The target is the dATP/dGTP diphosphohydrolase MazZ domain-containing protein from Tuwongella immobilis, possibly just one domain of it: MSEQIRIKRDFIRSNDGLIEMPKETSGFINAILSVAQFRGSITSEIWGHLHACLLDASWEWSQKTFGSVEYRGPKGPLLHLEKEVREAVQAIGTPELAEELADCQLLIWDAARRAGLGPVELLMEVWKKLQKNQKRHWPKPTTDQPVEHLREDSK

The starting design is a 67-residue minibinder: SIKFAGLTLSEIAKILEEGKIDKVIEILEKNPDDENAKEMLKIAKFAKKKGEHYIDILIMVLKVLSQ

The two are predicted to dock like this:
Amino acid sequence: MSEQIRIKRDFIRSNDGLIEMPKETSGFINAILSVAQFRGSITSEIWGHLHACLLDASWEWSQKTFGSVEYRGPKGPLLHLEKEVREAVQAIGTPELAEELADCQLLIWDAARRAGLGPVELLMEVWKKLQKNQKRHWPKPTTDQPVEHLREDSK
Amino acid sequence: SIKFAGLTLSEIAKILEEGKIDKVIEILEKNPDDENAKEMLKIAKFAKKKGEHYIDILIMVLKVLSQ
Repeated sequence: MSEQIRIKRDFIRSNDGLIEMPKETSGFINAILSVAQFRGSITSEIWGHLHACLLDASWEWSQKTFGSVEYRGPKGPLLHLEKEVREAVQAIGTPELAEELADCQLLIWDAARRAGLGPVELLMEVWKKLQKNQKRHWPKPTTDQPVEHLREDSK
Repeated sequence: SIKFAGLTLSEIAKILEEGKIDKVIEILEKNPDDENAKEMLKIAKFAKKKGEHYIDILIMVLKVLSQ
């Protein structure tokens, strides 16, 4: 049985009694998760804090590891995403699917940032696309294969 | 209960809720020999540098820890 992340004295103390809160974005992520664990639920506030900090942490890591947008554009992350999607499909029905989907998400965030699309702009594009999709006609799926929308000229 | 330059977690959270992070930093800086104050100072300075969102996270965490 894995130990649960808990808010105890870890935020402020260490095993030797010193305060041990990380002074970086990842430390705040761990603190948010500990609050969620202590409360036994995830509120909209906790979700918002977690989402924002993960976007910060992933971008900090990507820049340190792969360089700035001047050095690396969106092509690398997008080509990596292509491979990762295939791995995710192969992981369907296994515990590894969760990790593969997380990898896909990190790559999409990275590609967006490197294309000049910040988190707010990306979220707004998601909403715009959802609205367009909601207005289109989608046939009911008959298999586990991708479903395509019906084009207007195909009526 | 644990103290930071004479303040409890609850007292720090209350001062932060009032928008007074600079007051918290000032109090902590005036106690350089207090190891707890030194660590909380690093946390408060980081949150201030990152902006109001991180200060709000800090308030939430301190309130839970003070329970």

The site on the target is largely helical. It includes the hydrophobic F28, A31, I32, V35 and F38, and a more polar stretch with E45, H49, A52, C53, D56 and E60. Beside these lie the target's loop from M21 to E24 and its strand residues I12, R13 and I19. The binder faces the site mainly with helices 3 and 4, and every substitution below is in the binder. All structures and binding effects here are model predictions, and experiments might show something different.

The first round concerns Q67, in the binder's tail, which only grazes the target's F38. Should Q67→R be considered a gain-of-binding variant? No, it is predicted to lose binding, so the starting design stays. The variant cannot be placed on the target with confidence, and the faint original contact does not explain the loss.

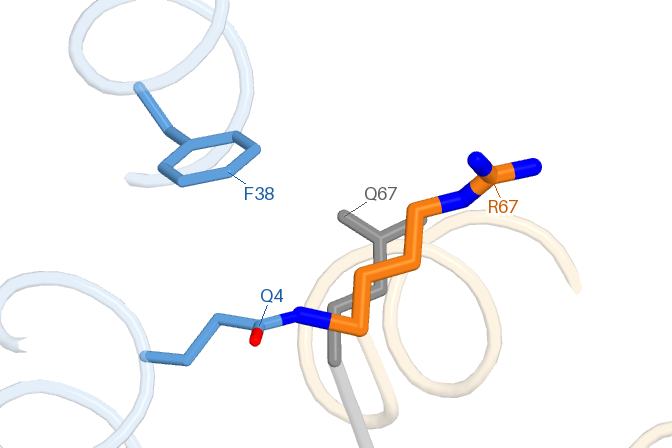
Q67→R near the target's Q4 and F38, with the old side chain in gray, the new one in orange and target residues in blue. Dashes in these pictures mark polar contacts in a single prediction; the text counts only contacts that most of the models share.

L58, on the binder's helix 4, just brushes the target's F28. Can you say whether L58→Y raises predicted binding? It doesn't; it lowers it, and leucine is kept. No reliable pose emerges. One possibility is that tyrosine's rigid ring and hydroxyl fit poorly beside the target's phenylalanine, where a smaller aliphatic side chain can settle.

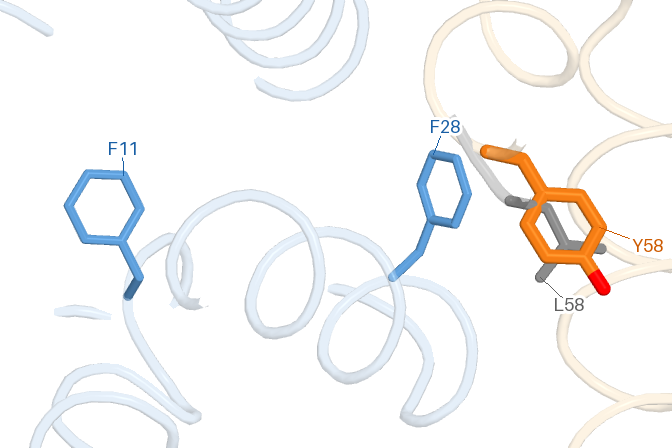
L58→Y with the target's F11 and F28.

Farther along helix 4, the binder's L65 rests against the target's F11. If L65→H were made, would predicted binding suffer? No, it would hold about steady, which is not enough to replace the starting design. The variant's pose is uncertain, however, so this is weak evidence that histidine can stand in for leucine.

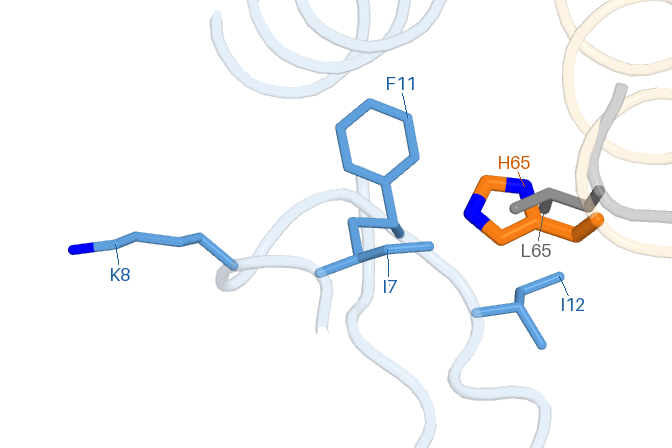
L65→H with the target's I7, K8, F11 and I12.

The binder's F46, on helix 3, lies against the target's K23, E24 and F28, while its L65 still meets the target's F11. Should F46→D + L65→Q be considered a gain-of-binding variant? No, it loses binding in the model, and neither substitution is kept. There is no dependable pose to inspect. Both changes replace a hydrophobic side chain with a polar one, and the aspartate could also be repelled by the target's E24, but their effects cannot be separated.

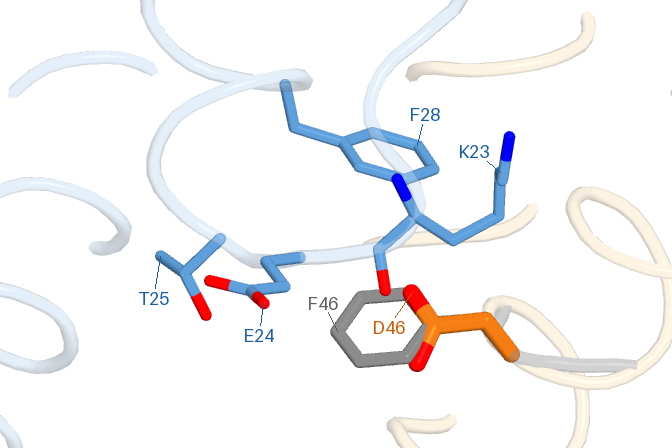
F46→D, laid onto the earlier design's pose, with the target's K23, E24, T25 and F28.

L62, on the binder's helix 4, makes only glancing contact with the target's F11. Does L62→F raise predicted binding? It does, and the variant becomes the best design so far. The new phenylalanine has no persistent contact with the target, but the binder's L58 now packs against the target's F28. The benefit may therefore be indirect, with the larger side chain adjusting how helix 4 sits.

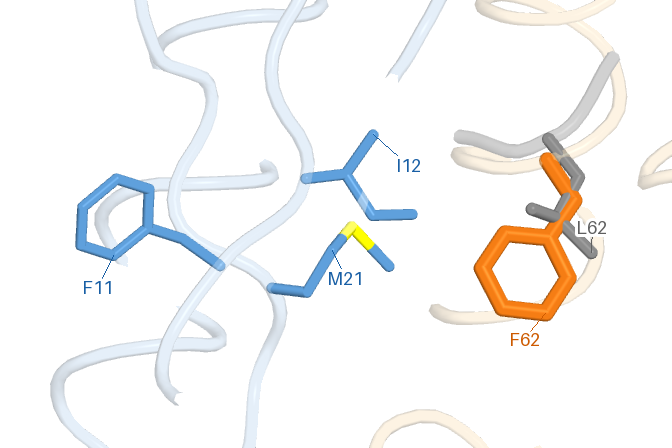
L62→F with the target's F11, I12 and M21.

In this design, the binder's K50 on helix 3 forms a salt bridge with the target's E60, and its L58 leans on the target's F28. If K50→Y + L58→F were made, would binding suffer? Yes, predicted binding would suffer badly, so both are discarded. The model finds no convincing pose. Tyrosine cannot supply the charge for the salt bridge, and a ring at binder position 58 may again be awkward, though either change could account for the drop.

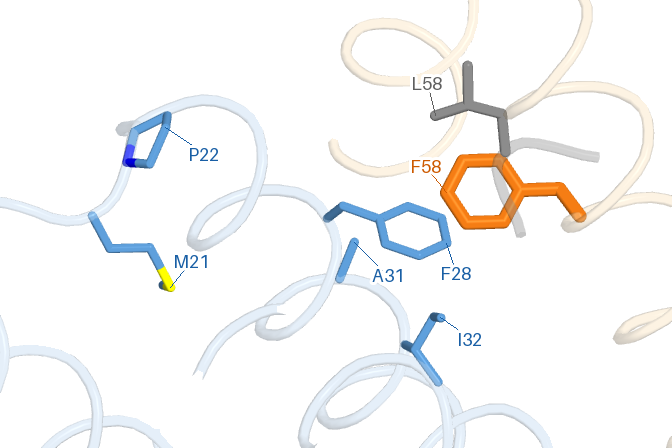
L58→F with the target's M21, P22, F28, A31 and I32.

Another round pairs the binder's K50, bridged to the target's E60, with its F62, which has no lasting target contact. Should K50→G + F62→N be considered a gain-of-binding variant? No, the computed loss is large, and the design with L62→F alone remains the best so far. The pose is again unresolved. Glycine removes the charge and tends to destabilize helices, while asparagine gives up hydrophobic bulk. Both rounds that remove the lysine fare badly, which suggests it matters, but neither tests it alone.

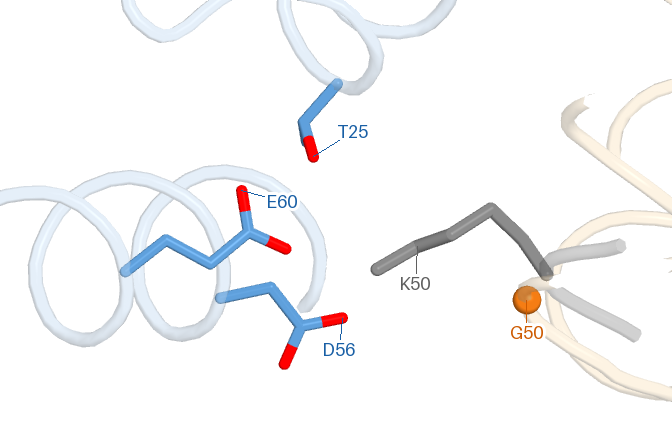
K50→G with the target's T25, D56 and E60.

Near the binder's N-terminus, the loop residue I2 touches the target's I5. Can you say whether I2→Q raises binding? It doesn't; predicted binding is essentially flat, and the substitution is not adopted. The glutamine lies against the target's I12 instead. This end of the chain seems able to trade one contact for another at little cost or benefit.

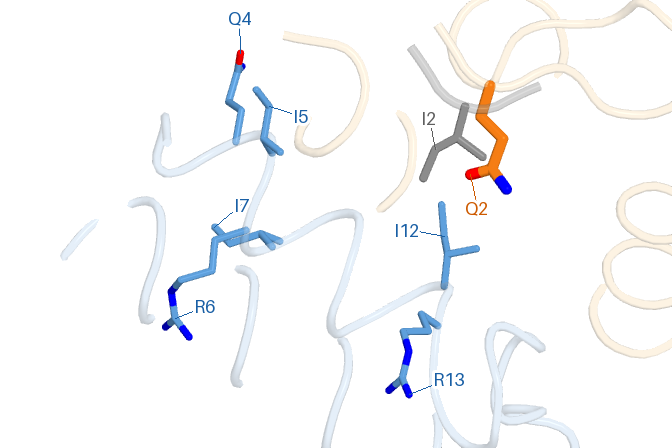
I2→Q with target residues including I5, I7, I12 and R13.

The binder's I57, on helix 4, nestles among the target's F28, I32 and H49. If I57→Y were made, would binding suffer? Yes, it is predicted to suffer severely, and isoleucine stays. The variant has no trustworthy pose. A position already surrounded by target side chains probably has little room for a long aromatic ring, and may offer no partner for a buried hydroxyl.

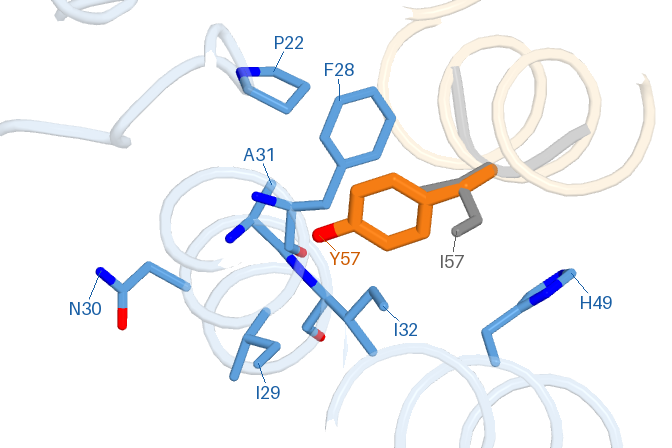
I57→Y, laid onto the earlier design's pose, with target residues including F28, A31, I32 and H49.

On helix 3, the binder's I43 packs against M21 and P22 in the target's loop. Should I43→V be considered a gain-of-binding variant? Yes, it gains binding in the model and joins L62→F in the best design so far. Valine keeps both contacts, so no new partner explains the gain. Being one carbon smaller, it may let the helix rest more comfortably against the loop.

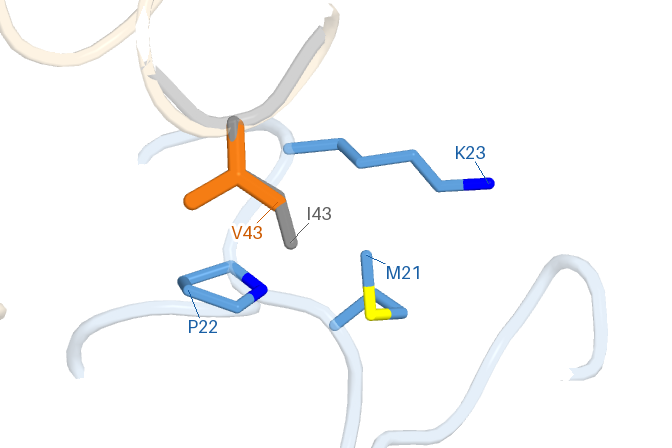
I43→V with the target's M21, P22 and K23.

The binder's H53, early in helix 4, only skims the target's H49, A52 and D56. Does H53→Q raise predicted binding? It does, and it is carried forward too. The glutamine donates or accepts a hydrogen bond with the target's H49 and packs against its A52. A flexible side chain ending in an amide can probably reach a geometry that the stiffer histidine ring could not, turning loose proximity into a specific interaction.

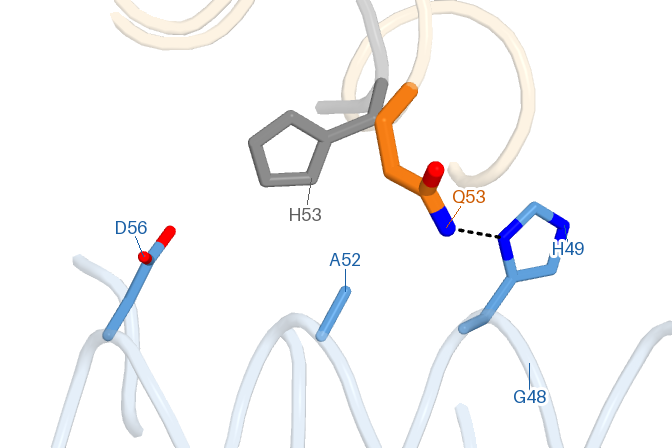
H53→Q with the target's G48, H49, A52 and D56.

In the best design so far, the binder's L65 sits against I19 on a target strand. If L65→N were made, would binding suffer? Yes, the model expects a steep fall, so leucine is retained. No firm pose is found. Asparagine is short, polar and poorly suited to a helix, and it likely covers an isoleucine badly. Histidine, also polar, was about neutral in an earlier design, so polarity alone may not be the whole explanation.

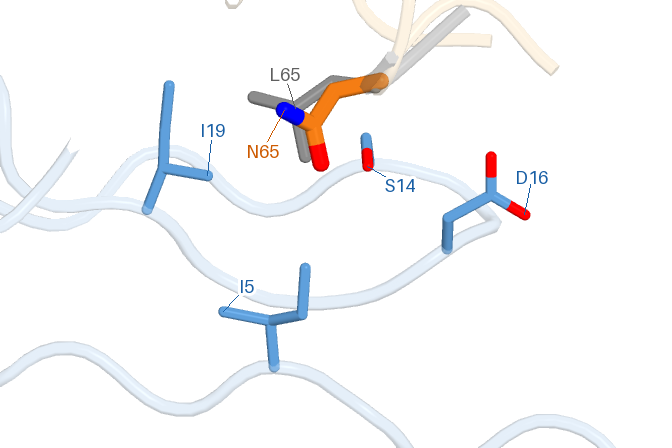
L65→N, laid onto the earlier design's pose, with the target's I5, S14, D16 and I19.

M40, on the binder's helix 3, lightly touches the target's M21. Should M40→V be considered a gain-of-binding variant? No, it is computed to lose binding and is set aside. Valine keeps the same light touch, and the binder's V43 even picks up a contact with the target's F28, so the contacts do not explain the loss. A short, branched side chain may support the binder's own helical packing less well than methionine.

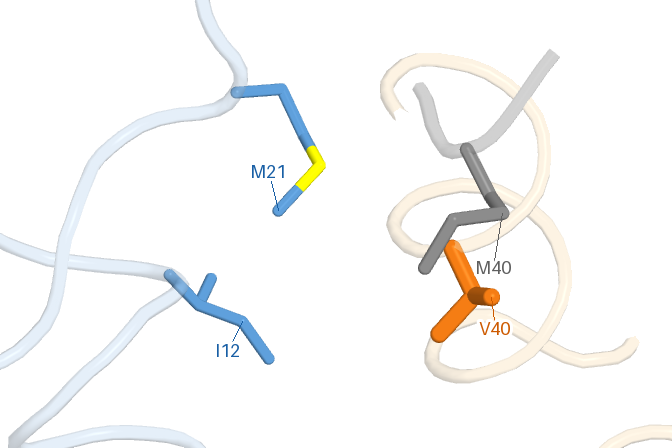
M40→V with the target's I12 and M21.

The binder's F46 now covers the target's K23, E24, T25 and F28, and its M60, on helix 4, reaches the target's V35, E45 and H49. Can you say whether F46→K + M60→F raises predicted binding? It doesn't; it lowers it sharply, and both original residues stay. The complex cannot be modelled with confidence. Lysine removes a broad aromatic surface and brings a positive charge near the target's K23, while phenylalanine may not follow a contour that flexible methionine can. The blame cannot be assigned to either alone.

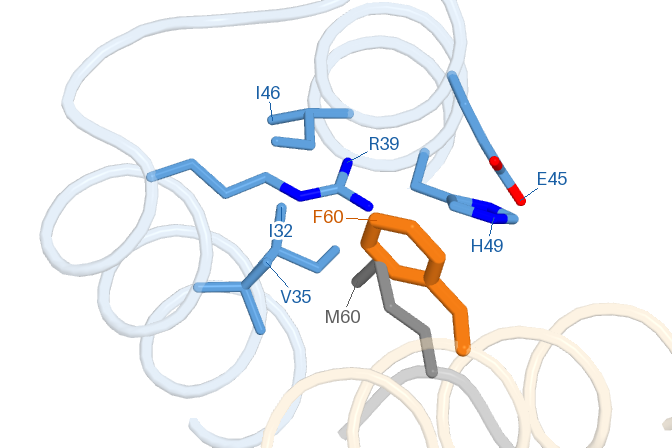
M60→F with target residues including I32, V35, E45 and H49.

On helix 4, the binder's F62 still has no regular target partner, and its L65 packs against the target's I19. If F62→W + L65→V were made, would binding suffer? No, predicted binding would actually improve, and both substitutions enter the best design so far. Tryptophan also makes no stable target contact, and valine stays on the target's I19. The pair may seat the end of the helix better, but the contacts reveal no clear cause, and neither change was tried separately.

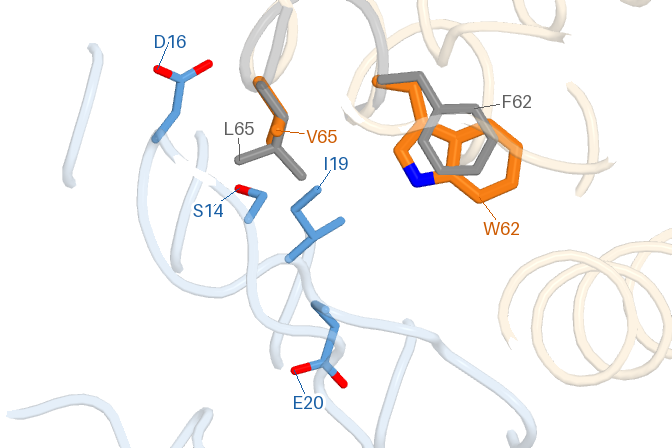
F62→W + L65→V with the target's S14, D16, I19 and E20.

Neither the binder's A5, in its N-terminal loop, nor its L9, on helix 1, touches the target consistently. Should A5→G + L9→I be considered a gain-of-binding variant? No, it loses a great deal of predicted binding, and the pair is dropped. No credible pose remains, and lost contacts offer no explanation. Glycine adds flexibility and isoleucine branches close to the backbone, so one or both may disturb the binder's own fold.

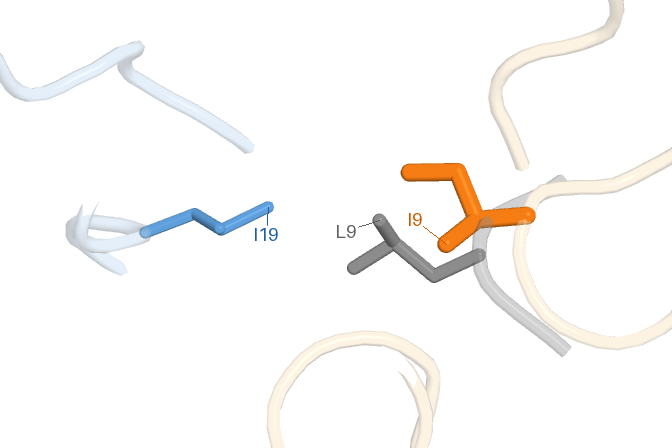
L9→I, laid onto the earlier design's pose, with the target's I19.

The best design overall differs from the start by I43→V + H53→Q + L62→W + L65→V. Its predicted binding is far better, and its interface is modelled with confidence. Its sequence is: SIKFAGLTLSEIAKILEEGKIDKVIEILEKNPDDENAKEMLKVAKFAKKKGEQYIDILIMVWKVVSQ

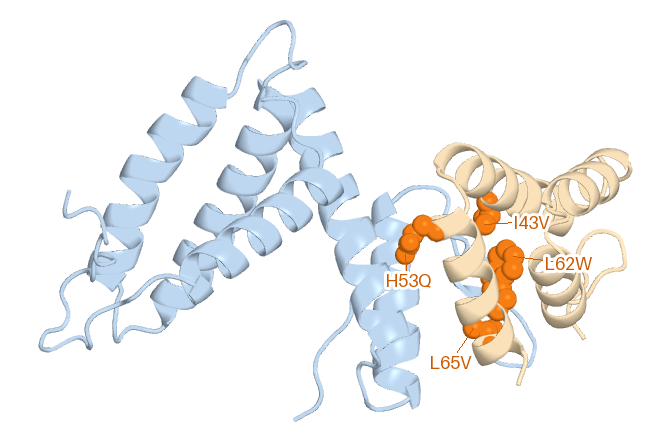
The final complex, with the target in pale blue, the binder in pale orange and the side chains that differ from the start as orange spheres.

For this target, the predictions favor a hydrophobic face on helix 4 made mostly of aliphatic side chains. The binder's I57, L58, M60, V61 and V64 together cover the target's F28, A31, I32, V35 and F38, and its V65 meets the target's I19. On helix 3, the binder's M40 and compact V43 meet the target's M21, while its aromatic F46 spans the target's K23 to T25 and F28. A large aromatic is favored at binder position 62, apparently in a supporting role.

Around this core, the modelled interface uses matched polar partners. The binder's Q53 hydrogen-bonds to the target's H49, and its Y54 packs against the target's F28 while hydrogen-bonding to the target's D56. Salt bridges join the binder's K50 to the target's D56 and E60, and the binder's E39 to the target's K23. Binder positions 39, 54, 61 and 64 were never varied, so their roles rest on the modelled structure alone.

The predictions argue against tyrosine at binder positions 57 and 58, asparagine at 65, valine at 40 and arginine at 67. More tentatively, since the evidence comes from paired substitutions, they discourage a charge at 46, loss of the lysine at 50, phenylalanine at 58 or 60, asparagine at 62, and glycine at 5 together with isoleucine at 9.